# Designing an antibody Fv against a DinB family protein

The target is a DinB family protein from Actinomycetes: MDSESTEKKTLSAFLAAQRASVLAIVDGLDPQALTTSVLPSGWTPLGLIEHLGHAERHWFQEIVTGAAEPLPWPDDHAPLTTPREPQVVFAFYDDQCRRSDAVIARTPLSARPQGRHPEPLGDEFGDLRGIIMHVVEETARHAGHLDIARELLDGRTGLGPR

The starting Fv, with its heavy chain (HC) and light chain (LC) each numbered sequentially: VH: QVQLVESGGGVVQPGRSLRLSCAASGFTVKSYAMHWVRQAPGKGLEWVAVIRAYVNITYSVDSVKGRFTISRDNSKNTLFLQMNSLRAEDTAVYYCAKDHQLFYYYYVMAVWGQGTTVTVSS VL: QSVLTQPPSVSAAPGQKVTISCSGSSSDVGFDFVSWYQQLPGTAPKLLIYDNDERPSGIPDRFSGSKSGTSTTLGITGLQTGDEADYYCGTTDESDDGYVFGGGTKLTVL

Modelled complex:
């Protein structure tokens, strides 16, 4: 196995672990809890998961390949919420993650993005490697937000003694 | 450690139904993609269906769509295959299998049960 | 229909080496990550190789995998009579979000 193949497997494993963490953290919450905001900023667990699905689509299908058709994207000035049913949101997230994995498998880590972002992107987004690391970072950060929300909703934790 | 034990096979007439069970131990069924694979007598392996980790998203081979339903009961740590409108060509040994990684698109069937036999004969 | 092609049989003497090929036709089936499964007579299949060339714990290093383009190869060295089995390649089918096995290869150790 060459060094790029090993690096790609490692990056993919970290991304998959963060996606699994997101789903494990909200597992067992009923629909009312999934749509309850516990912070003044107004986001809900379900709305945050939908946002992560849009992020998956944006970075891999829109930016890396440049081929994806636009989907409705939530207003970034509004709280991360969603009127969609939980099953629909979870299916959307699963589908976008699946499409991301196909892009990663077929694209060299050094490949430049083919799509365009509305604003200039920093150098860290110059190739697939950097984009994967960003999605890992974003997903992990939001898993942390979900851990806090879960604890406030029903006391279950993913950190510290319980 | 990780074990999968299928049950529910038998001899049935065409048009009837069966439900197969796969009792899992040593891991949590909801955390992995879970598969059914079948093998007709003297033939090769044919993938039948998968249920995705954590979500109730399923896929199946075209020949069983509308007739077979894969599902799980997380409280019993058990995978199921509901087989309706059975046909002679559904005669096979049915295996359940556990995928190797959490929430990953590319499947690897890492652990297999020993299978349960379904015979559909008139 | 199978989109993965394997020879129907191969044979060699004890101690020799064999290779078993697995190739795709032209389809949406990806060859990015191929697995190999061993099925000994009268038993369930067992994972032998995954991710083209990775061995799970407990699989001896005389089993190896390699990939070149759309073709994948299982190699078996130091053949033993206990290696007589059917061998299947398999991969995720991107076109319908399912899985596909090759038709299988019967290995005879003579």
């Amino acid at each position: 196995m060459d060094s790029e193949s090993t690096e790609k497997k490692t990056l993919s494993a970290f991304l998959a672990a963060q996606r699994a963490s997101v789903l494990a953290i909200v597992d067992g919450l009923d629909p009312q809890a999934l749509t309850t905001s516990v912070l003044p900023s107004g986001w809900t667990p379900l709305g945050l998961i939908e946002h992560l699905g849009h992020a998956e689509r944006h970075w891999f299908q829109e930016i890396v390949t440049g081929a994806a058709e636009p989907l409705p994207w939530p207003d970034d000035h509004a709280p991360l919420t969603t009127p969609r049913e939980p099953q629909v949101v979870f299916a959307f997230y699963d589908d976008q993650c699946r499409r991301s994995d196909a892009v990663i498998a077929r694209t060299p880590l050094s490949a430049r993005p083919q799509g365009r972002h509305p604003e200039p992107l920093g150098d860290e987004f110059g190739d697939l490697r950097g984009i994967i690391m960003h999605v890992v970072e974003e997903t992990a950060r939001h898993a942390g937000h979900l851990d806090i929300a879960r604890e406030l909703l029903d006391g279950r934790t993913g950190l510290g003694p319980r | 450690q990780v074990q999968l034990v299928e049950s529910g096979g038998g001899v049935v007439q065409p048009g009837r139904s069966l439900r197969l069970s796969c009792a899992a131990s040593g891991f949590t069924v909801k955390s992995y993609a879970m598969h059914w694979v079948r093998q007709a007598p003297g033939k090769g392996l044919e993938w039948v269906a998968v249920i995705r980790a954590y979500v109730n998203i399923t896929y199946s081979v075209d020949s069983v769509k509308g007739r077979f339903t894969i599902s799980r009961d997380n409280s019993k740590n058990t995978l199921f295959l509901q087989m309706n409108s059975l046909r002679a060509e559904d005669t096979a040994v049915y295996y359940c299998a556990k995928d190797h990684q959490l929430f990953y698109y590319y499947y690897v069937m890492a652990v297999w049960g020993q299978g349960t036999t379904v015979t559909v004969s008139s | 229909q199978s989109v993965l092609t394997q020879p129907p049989s191969v044979s060699a003497a004890p101690g020799q080496k064999v290779t078993i090929s697995c190739s795709g036709s032209s389809s949406d089936v990806g060859f990015d990550f191929v697995s190999w499964y061993q099925q000994l007579p009268g038993t369930a299949p067992k994972l032998l190789i995954y991710d083209n060339d990775e061995r799970p714990s407990g699989i001896p290093d005389r089993f190896s995998g390699s990939k070149s383009g759309t073709s994948t190869t299982l190699g078996i060295t130091g053949l033993q009579t206990g290696d007589e089995a059917d061998y299947y390649c398999g991969t995720t089918d991107e076109s319908d979000d399912g899985y596909v096995f090759g038709g299988g290869t019967k290995l005879t150790v003579l």

Every structure and binding outcome here is a prediction from a modelled interface, not a measurement.

## The light chain loops and CDR-H2

Would LC Asp28→Asn tighten or loosen the grip on the target?

Result: Loosen it, and the predicted loss is large. LC Asp28, in CDR-L1, has no lasting contact with the target, yet with a neutral amide there the Fv cannot be placed reliably. The contacts do not explain why. The starting design remains the incumbent, the best so far and the base for the next mutant.

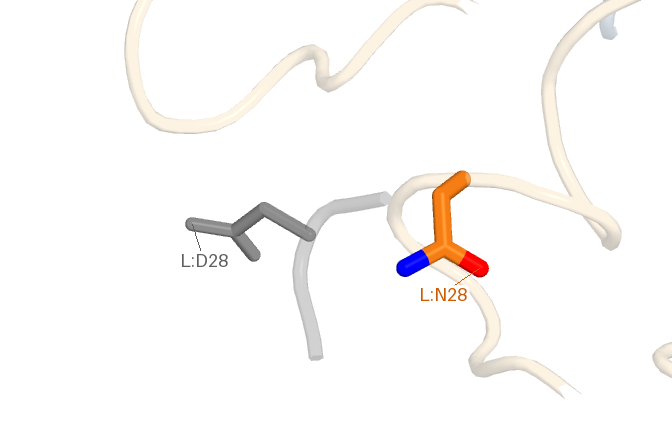
LC Asp28→Asn overlaid on the earlier pose, with the old side chain gray, the new one orange and no target residue (blue in other close-ups) near enough to draw. In every panel, a dashed line is a polar contact in that particular model; the text goes by what most predictions agree on, which may be fewer bonds.

I only have budget for mutants that improve binding. Does HC Tyr59→Asp + LC Asp51→Glu qualify?

Result: It doesn't; predicted binding goes down. HC Tyr59 only grazes target Arg98, and its replacement finds no stable partner. LC Glu51 still rests against target Lys9 but loses the salt bridge, which LC Asp53 picks up. HC Arg52 and HC Tyr107 gain contacts with target Arg98, while HC Tyr104 leaves target Asp101 and LC Asp32 loses its bridge to target Arg106. Neither mutation can be blamed alone.

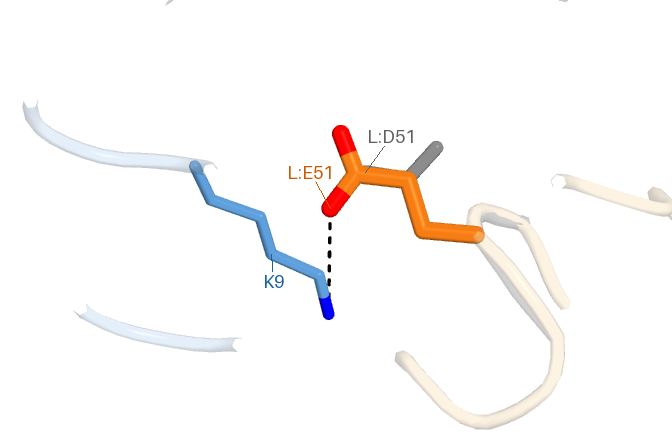
LC Asp51→Glu beside target Lys9.

If HC Arg52→Tyr were the only difference from the incumbent, would binding remain the same?

Result: No, it is predicted to fall sharply. HC Arg52, in CDR-H2, forms a salt bridge with target Asp94, and the mutant has no dependable binding pose. A neutral ring cannot replace that charge pair, which probably helps position the loop.

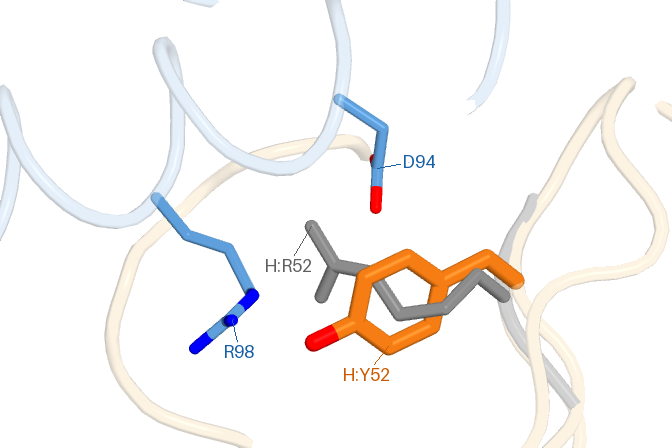
HC Arg52→Tyr with target Asp94 and Arg98.

Which direction does binding move with LC Phe31→Ser + LC Glu54→Asp?

Result: Upward, by a large predicted margin. LC Phe31 has no consistent target contact, whereas the small serine hydrogen bonds to target Arg106. In CDR-L2, the shorter LC Asp54 keeps the salt bridge to target Lys9 and gives up contact with target Met1. A hydroxyl may suit these charged surroundings better than a bulky ring, but the credit belongs to the pair. Both mutations go into the new incumbent.

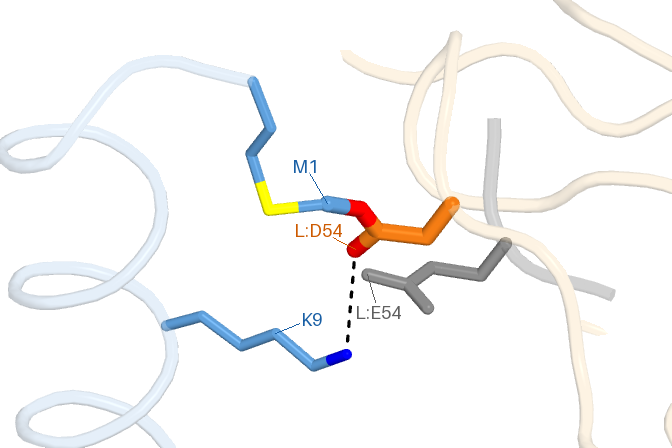
LC Glu54→Asp with target Met1 and Lys9.

Compare the LC Glu94→Asp mutant with the incumbent: which binds the target more tightly?

Result: The incumbent, by a wide computed margin. Either acid at this CDR-L3 position forms a salt bridge with target Arg106, so the contacts leave the gap unexplained. Aspartate is one carbon shorter and may reach its partner only with poorer geometry.

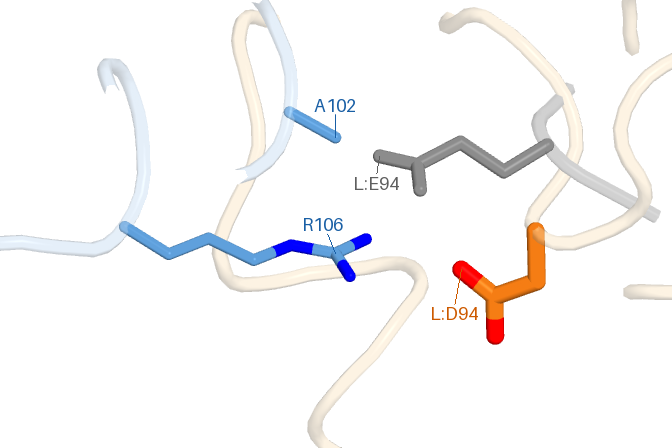
LC Glu94→Asp with target Ala102 and Arg106.

I need a binder at least as good as the incumbent. Does HC Ile57→Val clear that bar?

Result: Yes, and it is predicted to surpass it. Both side chains sit against target Ala91, so no new contact accounts for the gain. Valine keeps the branched hydrophobic shape with less bulk, which may let CDR-H2 settle more easily against the helix. This mutation is carried forward.

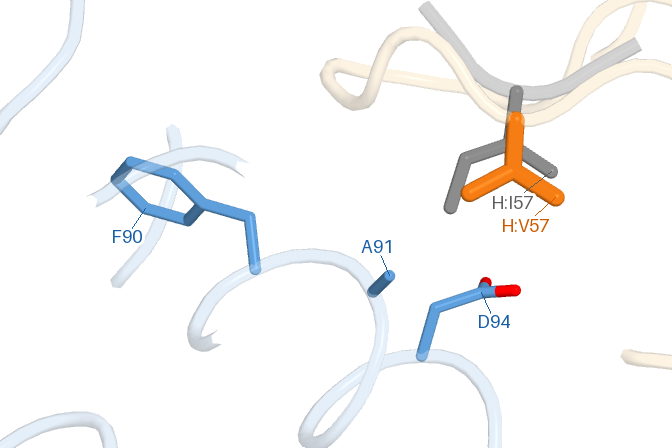
HC Ile57→Val with target Phe90, Ala91 and Asp94.

## The heavy chain aromatics and CDR-L3

Would HC Tyr105→Phe tighten or loosen the grip on the target?

Result: Loosen it, according to the prediction. This CDR-H3 residue still lies against target Arg98 and Asp101 and keeps its backbone hydrogen bond to the latter. Its neighbours move, though: HC Phe103 trades target Arg19 and Leu23 for Lys9 and Ser12, and HC Leu102 leaves target Ala20. The tyrosine hydroxyl may help hold the loop in place.

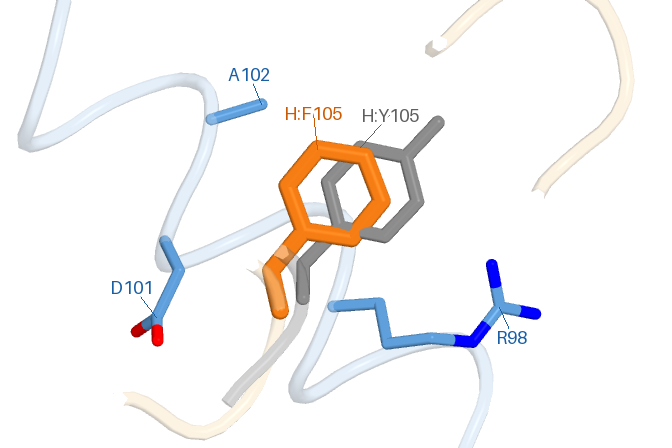
HC Tyr105→Phe with target Arg98, Asp101 and Ala102.

My budget covers only improvements in binding. Does HC Tyr106→His qualify?

Result: It doesn't; modelled binding drops steeply. HC Tyr106 covers target Asp101, Ala102 and Ala105. Histidine makes no sustained contact, and HC Tyr104 also loses target Asp101. Alanines leave a shallow, nonpolar surface on a helix, which the smaller, more polar ring probably covers poorly.

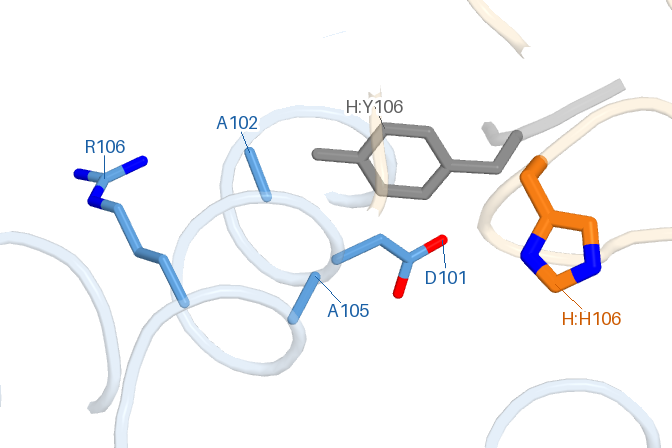
HC Tyr106→His with target Asp101, Ala102, Ala105 and Arg106.

If HC Tyr54→Phe were the only change to the incumbent, would binding remain the same?

Result: Yes, it is expected to stay about the same. This CDR-H2 ring touches target Leu23 and Ala24 either way, and phenylalanine adds target Ala20. The hydroxyl seems dispensable on this nonpolar patch. With no clear gain, the incumbent keeps its tyrosine.

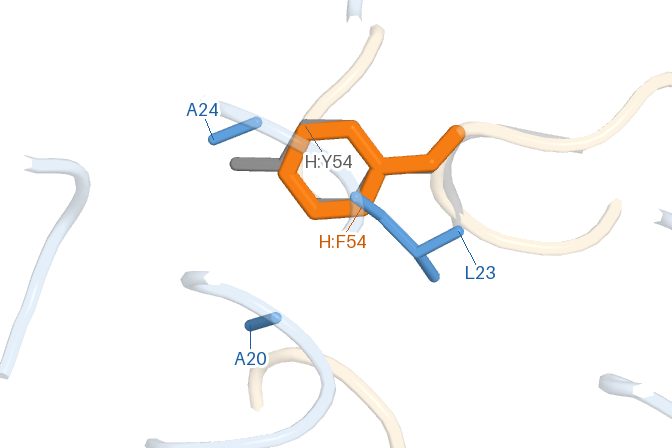
HC Tyr54→Phe with target Ala20, Leu23 and Ala24.

Which direction does binding move with HC Phe103→Glu?

Result: Downward, in the prediction. HC Phe103 nestles among target Arg19, Ala20, Leu23, Asp94 and Cys97. Glutamate keeps only target Arg19 and Ala20 and brings its negative charge close to target Asp94. Lost packing and charge repulsion probably both contribute.

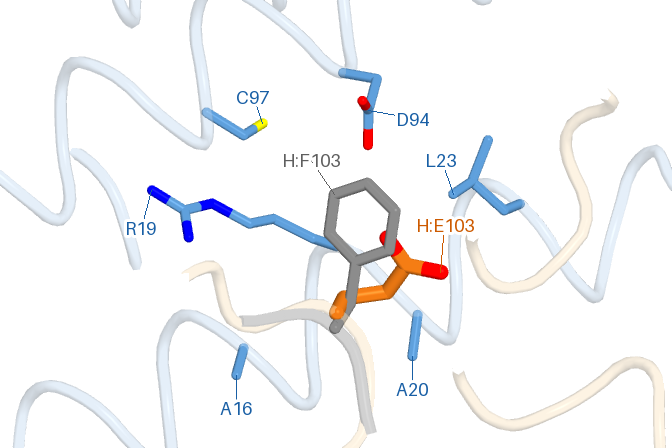
HC Phe103→Glu with target Ala16, Arg19, Ala20, Leu23, Asp94 and Cys97.

Set the LC Asp97→Val mutant beside the incumbent: which binds more tightly?

Result: The incumbent is predicted to bind far more tightly. LC Asp97, in CDR-L3, forms a salt bridge with target Arg98, which valine can only lean against. The heavy chain changes too: HC Phe103 loses target Asp94, while target Asp101 loses its contact with HC Tyr104 and its hydrogen bond to the HC Tyr105 backbone. The charge pair may therefore also help seat CDR-H3.

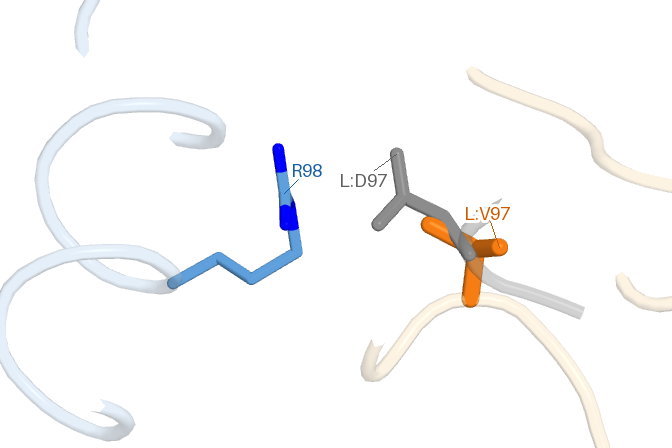
LC Asp97→Val beside target Arg98.

I need binding no weaker than the incumbent's. Does HC Phe103→Trp clear that bar?

Result: Yes, its predicted binding roughly matches. The larger ring leaves the phenylalanine's site for target Lys8, Ser12, Asp101, Ile104 and Ala105. HC Tyr104 moves from target Asp101 to Arg19 and Asp94, hydrogen bonding to the latter, and HC Leu102 loses target Ala20. One aromatic partly filling in for another may explain the tie. The incumbent stays.

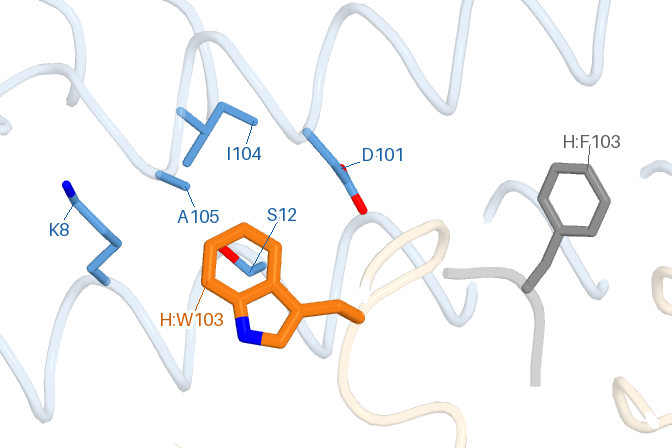
HC Phe103→Trp, with the old binder overlaid on the new pose, beside target Lys8, Ser12, Asp101, Ile104 and Ala105.

## CDR-H2, CDR-H3 and CDR-L1 along the helices

Would HC Tyr54→Phe + HC Tyr105→Phe tighten or loosen the grip?

Result: Loosen it, as modelled. HC Phe54 adds target Asp27 to the tyrosine's partners, HC Phe105 keeps the old contacts, and HC Tyr59 settles against target Arg98. Once again HC Phe103 slides from target Arg19 and Leu23 to Lys9 and Ser12, and HC Leu102 leaves target Ala20. The single mutants point to HC Tyr105→Phe as the likely cause.

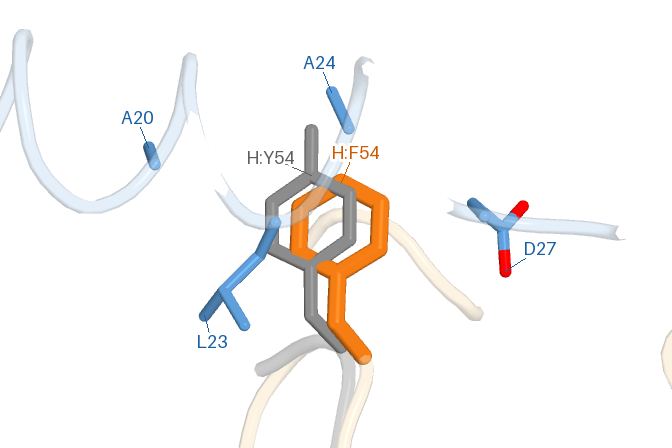
HC Tyr54→Phe with target Ala20, Leu23, Ala24 and Asp27.

I can only afford mutants that bind better. Does HC Val55→Ile + HC Tyr104→Thr qualify?

Result: It doesn't; computed binding is far weaker. HC Ile55 keeps valine's contacts with target Phe90 and Asp94 and adds Leu23, while HC Tyr59 gains a hydrogen bond to target Asp94. But where HC Tyr104 presses against target Ser12 and Asp101, threonine only brushes Ala16 and Asp101. HC Tyr106 also loses target Ala102 and Ala105, and LC Phe33 loses target Ala105. The missing ring is a plausible cause, though neither mutation is tested alone.

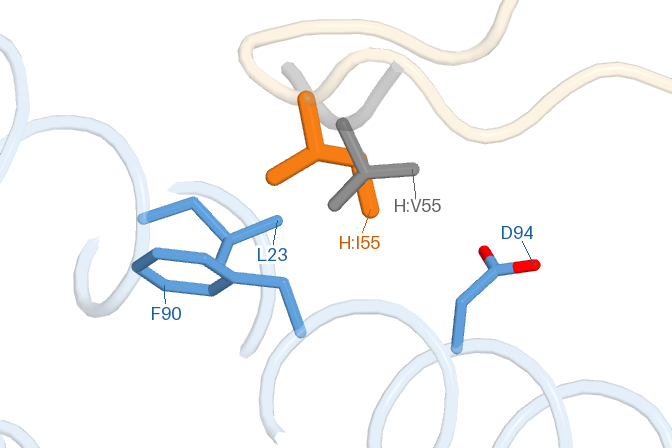
HC Val55→Ile with target Leu23, Phe90 and Asp94.

If HC Tyr54→Trp were the only difference from the incumbent, would binding hold steady?

Result: Yes, the prediction is about the same. Tryptophan keeps target Leu23 and Ala24 and reaches Asp27. Elsewhere, LC Asp53 meets target Met1 and HC Leu102 leaves target Ala20. The site seems to accept a larger ring without rewarding it, and the mutation is not kept.

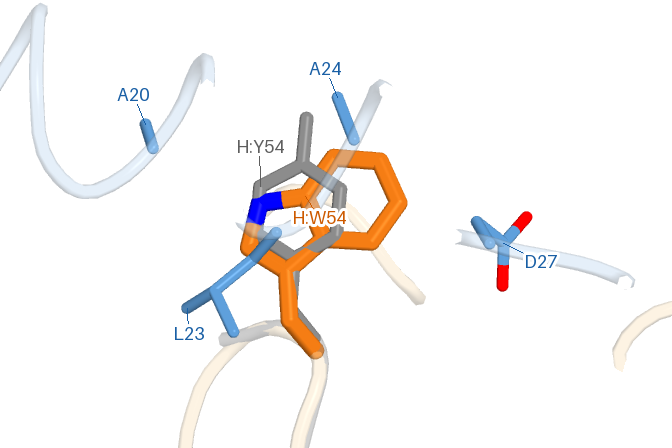
HC Tyr54→Trp with target Ala20, Leu23, Ala24 and Asp27.

Which way does binding move with HC Tyr54→Phe + HC Leu102→Thr?

Result: Nowhere; predicted binding stays roughly flat. HC Phe54 adds target Ala20 to Leu23 and Ala24. HC Leu102 rests on that same Ala20, whereas threonine merely skims it and target Ala16. Since HC Tyr54→Phe alone is also neutral, the leucine probably contributes little. The incumbent is unchanged.

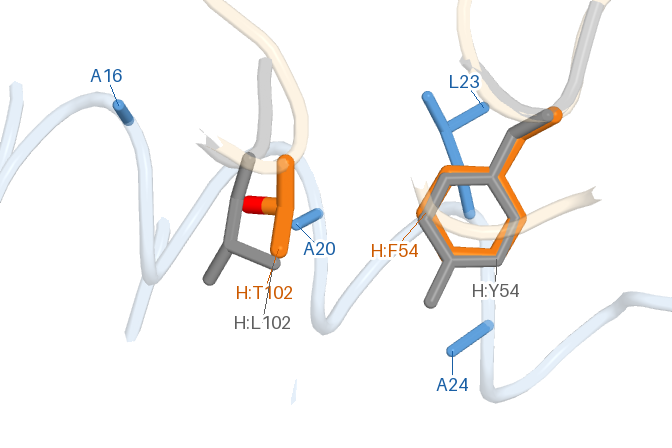
HC Tyr54→Phe + HC Leu102→Thr with target Ala16, Ala20, Leu23 and Ala24.

Compare the LC Asp32→Tyr mutant with the incumbent: which holds the target more tightly?

Result: The incumbent, by a large predicted margin. LC Asp32, in CDR-L1, forms a salt bridge with target Arg106, while tyrosine lies against target Ala105 instead. LC Phe33 loses that alanine, HC Tyr106 loses target Ala102, and HC Tyr104 loses target Asp101. Besides removing a charge pair, the ring may crowd its neighbours.

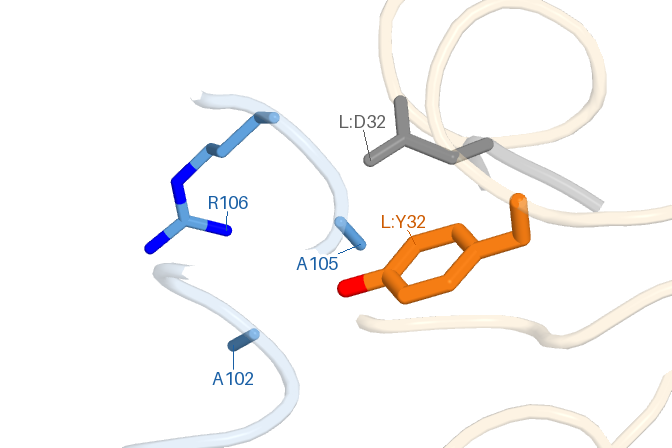
LC Asp32→Tyr with target Ala102, Ala105 and Arg106.

## The whole interface

The best design carries LC Phe31→Ser + LC Glu54→Asp + HC Ile57→Val. Its interface is modelled with confidence, and it is predicted to bind far better than the starting Fv.

Its sequence: VH: QVQLVESGGGVVQPGRSLRLSCAASGFTVKSYAMHWVRQAPGKGLEWVAVIRAYVNVTYSVDSVKGRFTISRDNSKNTLFLQMNSLRAEDTAVYYCAKDHQLFYYYYVMAVWGQGTTVTVSS VL: QSVLTQPPSVSAAPGQKVTISCSGSSSDVGSDFVSWYQQLPGTAPKLLIYDNDDRPSGIPDRFSGSKSGTSTTLGITGLQTGDEADYYCGTTDESDDGYVFGGGTKLTVL

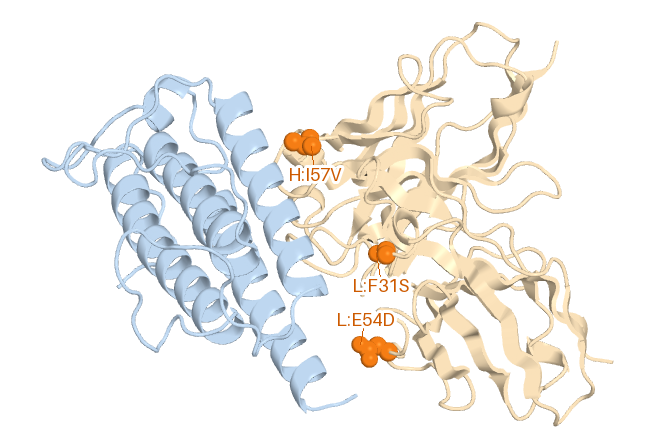
The final complex, with the target pale blue, the binder pale orange and side chains that differ from the start as orange spheres.

The predictions favor light chain acids facing the target's basic residues: LC Asp32 and LC Glu94 at target Arg106, LC Asp97 at target Arg98, and LC Asp54 at target Lys9. Length seems to matter as well as charge, with glutamate strongly preferred at LC 94. LC Ser31 and LC Asp54 are favored as a pair, although the serine's hydrogen bond is not among the final contacts. On the heavy chain the charges reverse, with HC Arg52 meeting target Asp94 and HC Lys30, never mutated here, meeting target Asp27.

Against the helices, the predictions favor an aromatic CDR-H3: a large ring at HC 103 and tyrosines at HC 104 to 106 around target Asp101, though the evidence for HC 104 comes only from a double mutant. Valine suits HC 57, opposite target Ala91. HC 54 accepts tyrosine, phenylalanine or tryptophan, and HC 102 appears to tolerate threonine.

They disfavor replacing the salt-bridging HC Arg52, LC Asp32 or LC Asp97 with neutral residues, placing an acid near target Asp94, shrinking the CDR-H3 rings and removing the hydroxyl from HC Tyr105.